The target is holo-[acyl-carrier-protein] synthase from Bacillales: MIVGIGIDLVEMQRIKEMIEKQPKFLDRILTENEMTVFHSLSKKRQVEFLAGRFAAKEACSKAFGTGIGKEISFQDIEILNDEKGKPILKVDFPYIAHISITHTEHYAAAQVVFEEIR

The starting binder is a nanobody, numbered sequentially rather than by an antibody scheme: QVQLVESGGGMVQPGGSLRLSCAASGFTFRHFSMSWVRRAPGKGPEWVSTIYTVLNAKSYADSVKGRFTISRDNAKNTLYLQMNSLKPEDTALYYCTAEPAPAHRKGGIETVYWGQGTQVTVSS

The site centres on a target loop containing V91, D92, F93 and P94. The nanobody's CDR2 lies against this loop and extends to target F64, E71 and D76, while CDR3 meets the same loop and reaches target E32. All structures and effects on binding here are computational predictions, plausible but never measured. Each variant is compared with the parent sequence, meaning the best design up to that point.

What happens with R105Y and K106P in CDR3? Predicted binding is sharply reduced. In the parent sequence, R105 grazes target N33 and K106 forms a salt bridge with target E32. The variant removes both positive charges, adds a ring and constrains the backbone. It cannot be placed reliably on the target, so neither replacement can be singled out, and both are dropped.

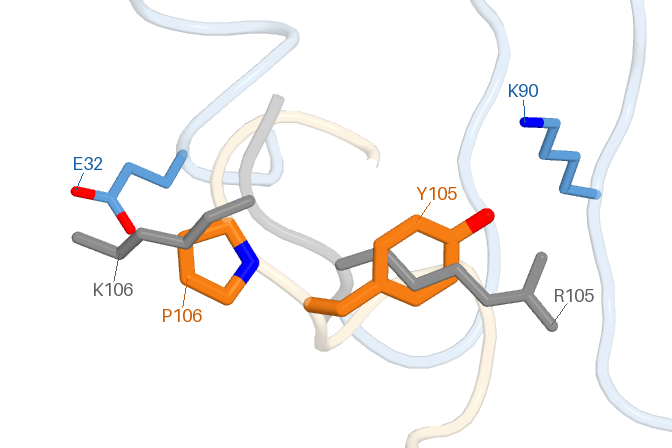
K106P and R105Y with target E32 and K90, showing old side chains in gray, new ones in orange and target residues in blue. These views use one predicted model apiece and draw its polar contacts as dashes; some don't hold up in repeat predictions, and the text doesn't count them.

How do V54I and L55M in CDR2 fare? The modelled interface improves, and this variant becomes the parent sequence. I54 keeps valine's contacts with target D76, V91 and F93 and adds D92. M55 retains target F64 and E71 and reaches F93, as does binder A57. Slightly longer nonpolar side chains probably cover this partly aromatic patch more fully, though their contributions cannot be separated.

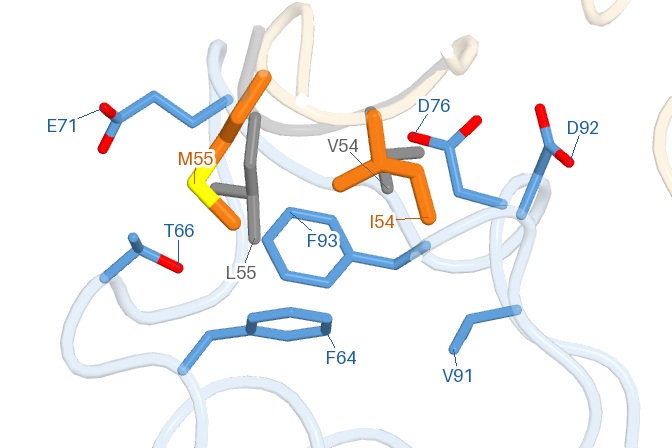
V54I and L55M with target F64, E71, D76, V91, D92 and F93.

What about methionines, with I54M and S59M? This variant underperforms in silico and is set aside. M54 adds target F64 and I72 and a backbone hydrogen bond with D92, while M59 rests on target P94, which serine only brushed. These gains do not explain the result. One possible cost is that flexible methionines lose more freedom when held in place.

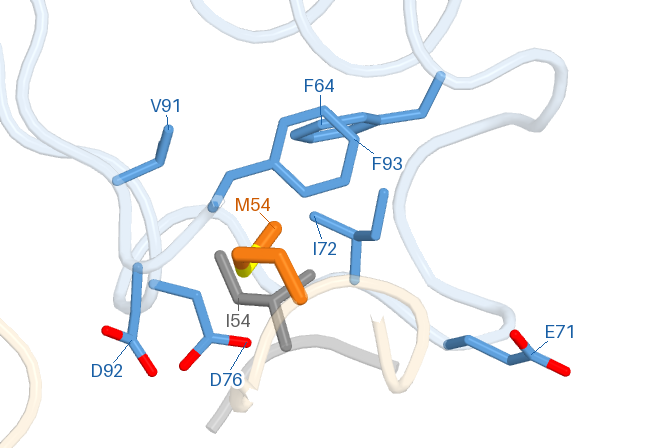
I54M among target F64, I72, D76, V91, D92 and F93.

What follows from Y52I with R105Y? The predicted effect is strongly negative, leaving no credible bound arrangement, and the parent sequence stands. There, Y52 lies across target D92, F93 and P94, and R105 makes a backbone hydrogen bond to target N33. Isoleucine may be a poor substitute for that broad ring, but R105Y has now appeared in two large setbacks and is also suspect.

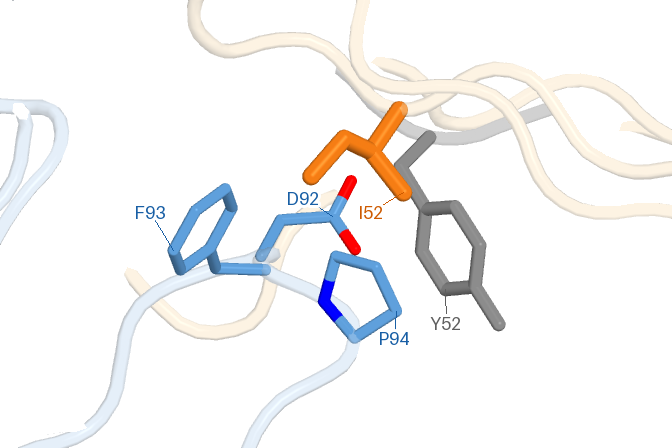
Y52I beside target D92, F93 and P94.

And Y52L paired with A101R? The pair is predicted to be very harmful and is discarded. Leucine lacks the flat face that Y52 offers the target loop. Arginine might seem a match for target D92, but A101 already sits against that residue, possibly leaving little room. No dependable complex emerges to distinguish these explanations.

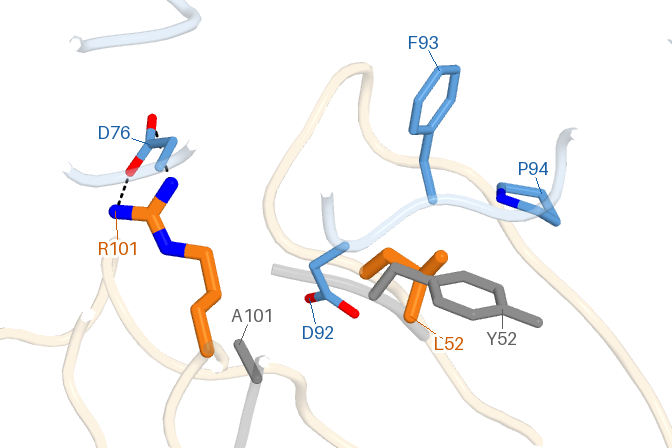
Y52L and A101R with target D76, D92, F93 and P94.

How does CDR3 respond to A103H and K106N? Predicted binding falls steeply, with no well-defined placement, so neither is kept. The parent's A103 lies just within reach of target T31, Q75 and E78, where a histidine ring could be crowded. Asparagine, meanwhile, lacks the charge that pairs K106 with target E32.

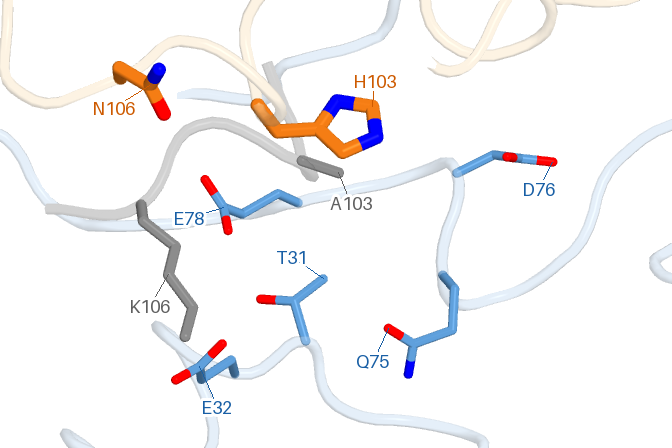
A103H and K106N with target T31, E32, Q75, D76 and E78.

What do H104R and G107N do? The variant outperforms the parent sequence in silico and takes its place. H104 has no consistent partner, whereas R104 lies along target Q75 and forms a salt bridge with D76. Binder A103 also gains target D76, and I54 gains target I72. Position 107 only skims target N33 either way, so the new charge pair is the likelier source of the gain.

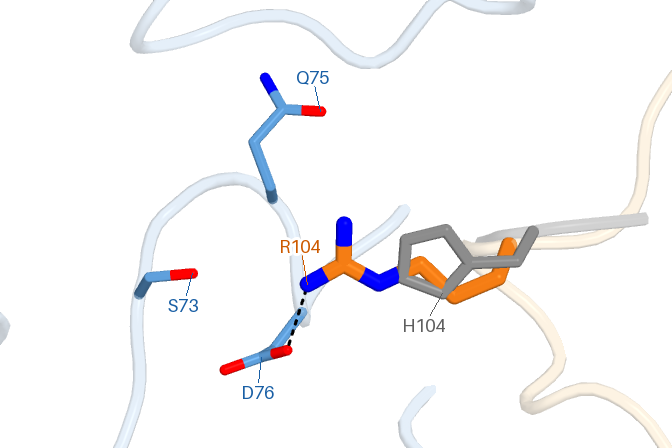
H104R beside target S73, Q75 and D76.

What if those positions change again, to R104Y and N107G? The modelled interface deteriorates, so R104 and N107 stay. Tyrosine loses the salt bridge to target D76 and only brushes Q75, and the contacts just gained by binder A103 and I54 vanish. Glycine remains at the edge of target N33. This again suggests that a long, positive side chain suits position 104.

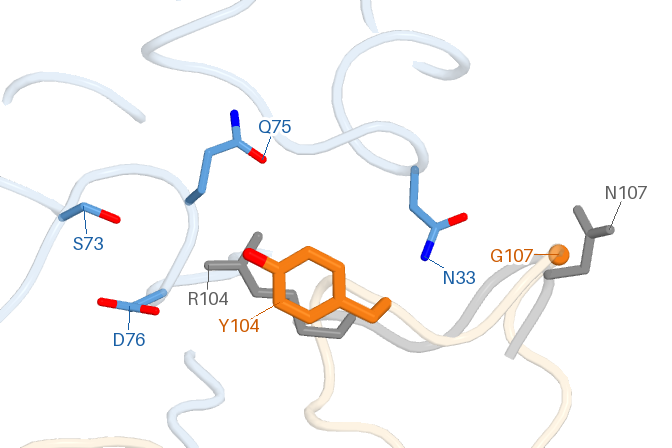
R104Y and N107G with target N33, S73, Q75 and D76.

Where do T53I and A101L lead? Predicted binding is greatly reduced, and the variant is rejected. T53 holds target D92 through hydrogen bonds, but isoleucine has no hydroxyl and scarcely meets it. L101 still contacts that aspartate. CDR2 appears to shift, with I54 leaving target D76 and V91, and a new salt bridge from binder R30 to target D76 does not compensate. The lost hydrogen bonds are a plausible cause, although leucine's bulk may contribute.

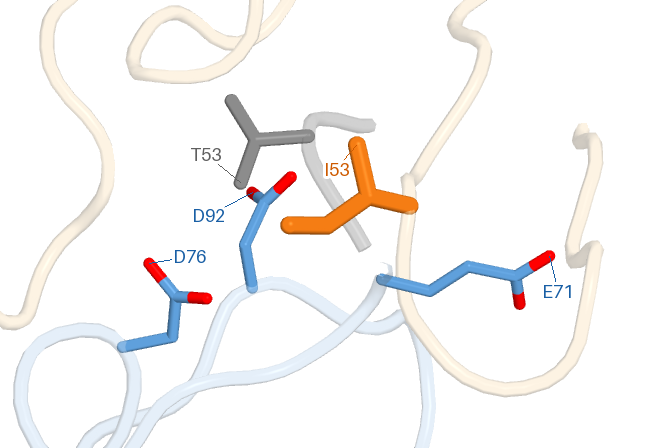
T53I with target E71, D76 and D92.

How does Y52K combine with R104T? It underperforms badly in silico, yields no trustworthy complex and goes no further. Lysine puts a flexible, charged chain where Y52 covers target F93 and P94, while threonine cannot reproduce the salt bridge to target D76. Both binding loops probably lose support at once.

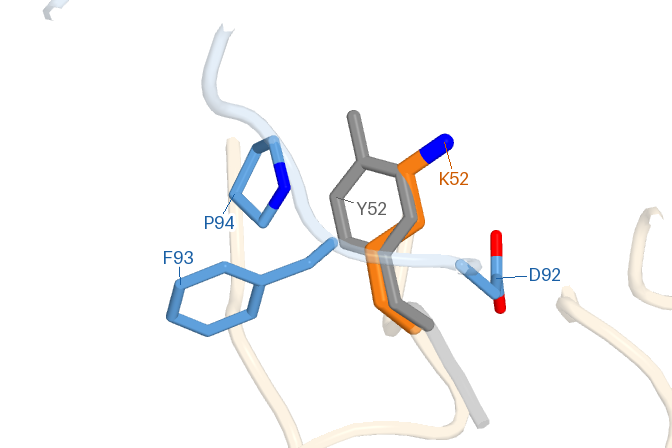
Y52K beside target D92, F93 and P94.

What comes of A57V and N107S? The predicted effect is negative, leaving the parent sequence unchanged. A57 touches target F93 and P94, but valine keeps only P94, and binder I54 and M55 lose target F93 too. Position 107 stays marginal to target N33. The branched valine may be nudging CDR2 away from the phenylalanine.

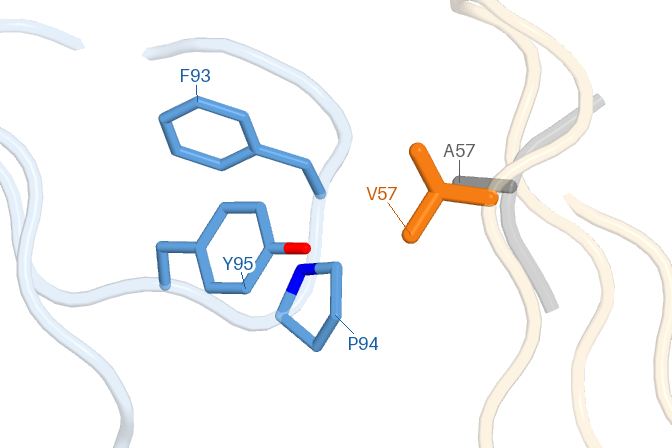
A57V near target F93, P94 and Y95.

What about S33H in CDR1 together with R105S? Predicted binding is reduced, and neither replacement is retained. Histidine turns a glancing contact with target D92 into packing and a hydrogen bond, and S105 preserves the backbone hydrogen bond to target N33. The visible loss is between binder P102 and target V91, so the contacts offer little explanation.

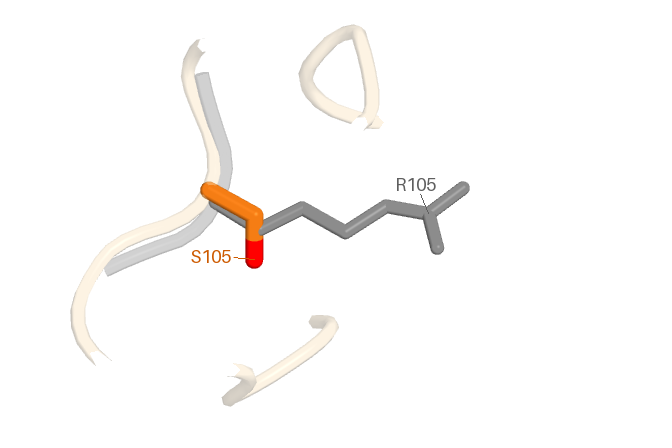
R105S, with no target residue close enough to be drawn.

How do I54V and A101S compare with the parent sequence? They are predicted to be harmful and are left behind. The shorter valine keeps target I72, D76, V91 and F93 but loses D92, which S101 still touches as alanine did. A looser fit around that aspartate may outweigh new contacts from binder M55 to target T66 and from binder K106 to target E32.

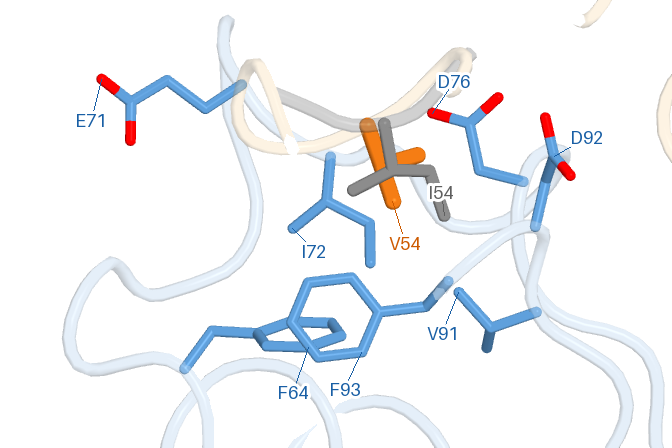
I54V among target I72, D76, V91, D92 and F93.

And if I54V comes with R104Y instead? The modelled interface deteriorates severely, so the parent sequence holds. V54 now retains only target D76 and F93, and Y104 trades the salt bridge for faint contact with target Q75 and D76. Binder P102 and A103 also lose contacts. Both replacements have appeared in milder setbacks, which suggests that their costs accumulate.

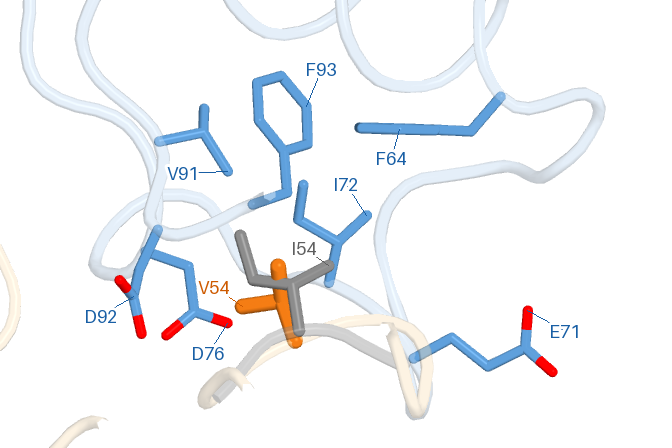
I54V with target F64, I72, D76, V91, D92 and F93.

What is the effect of M55L with K106P? Predicted binding is improved, and both are carried forward. L55 keeps target F93 but gives up F64 and E71. I54 leaves target D76 and V91, picks up F64 and makes a backbone hydrogen bond with D92. Binder S33 also hydrogen bonds to that aspartate, while Y52 loses target F93. In this parent K106 hardly reaches target E32, so proline, which lightly touches E32 and N33, sacrifices little and may steady CDR3. Its acceptance here hints that R105Y drives the first variant's decline, although the backgrounds differ.

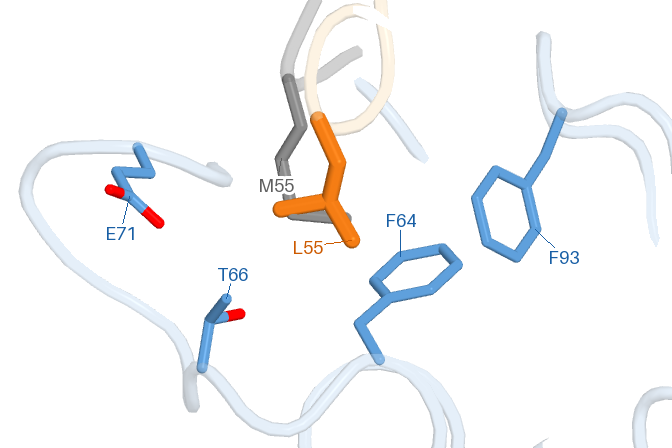
M55L with target F64, T66, E71 and F93.

This variant is the best of the series, with a confidently modelled interface, and it far outperforms the start in silico. Position 55 is leucine again, so the net replacements are V54I, H104R, K106P and G107N.

The final sequence is: QVQLVESGGGMVQPGGSLRLSCAASGFTFRHFSMSWVRRAPGKGPEWVSTIYTILNAKSYADSVKGRFTISRDNAKNTLYLQMNSLKPEDTALYYCTAEPAPARRPNGIETVYWGQGTQVTVSS

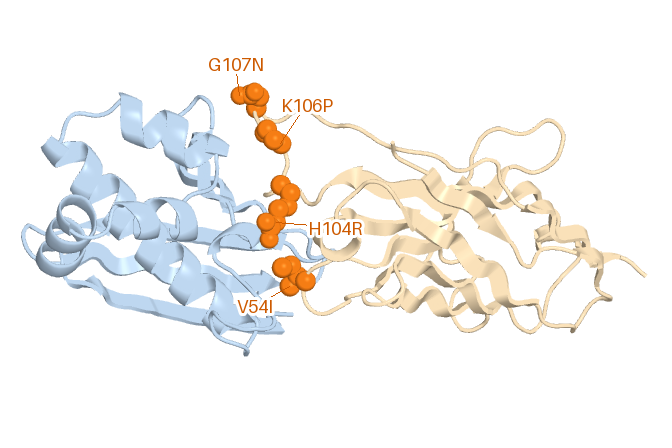
The whole final complex, with the target in pale blue, the binder in pale orange and side chains that differ from the start as orange spheres.

The predictions favor a binder that surrounds target D92 with hydrogen bonds, here from S33, T53 and the backbone of I54, with compact A101 and P102 packed alongside. For the neighbouring nonpolar surface of target F64, I72, F93 and P94, they favor tyrosine at binder position 52, isoleucine at 54, leucine or methionine at 55 and a small alanine at 57. In CDR3, they favor a small A103 against target D76, I77 and E78, and an arginine at 104 to pair with target D76. Binder R105 and N107 make backbone hydrogen bonds to target N33, and position 106 need not be charged.

Because the replacements come in pairs, the cautions are inferences. The predictions argue against removing the binder's ring at 52, hydroxyl at 53 or charge at 104, against tyrosine at 105, and against extra bulk at 57, 101 or 103. Added contacts alone are not enough, and the favored designs keep a close fit around target D92 and F93 while giving D76 a positive partner.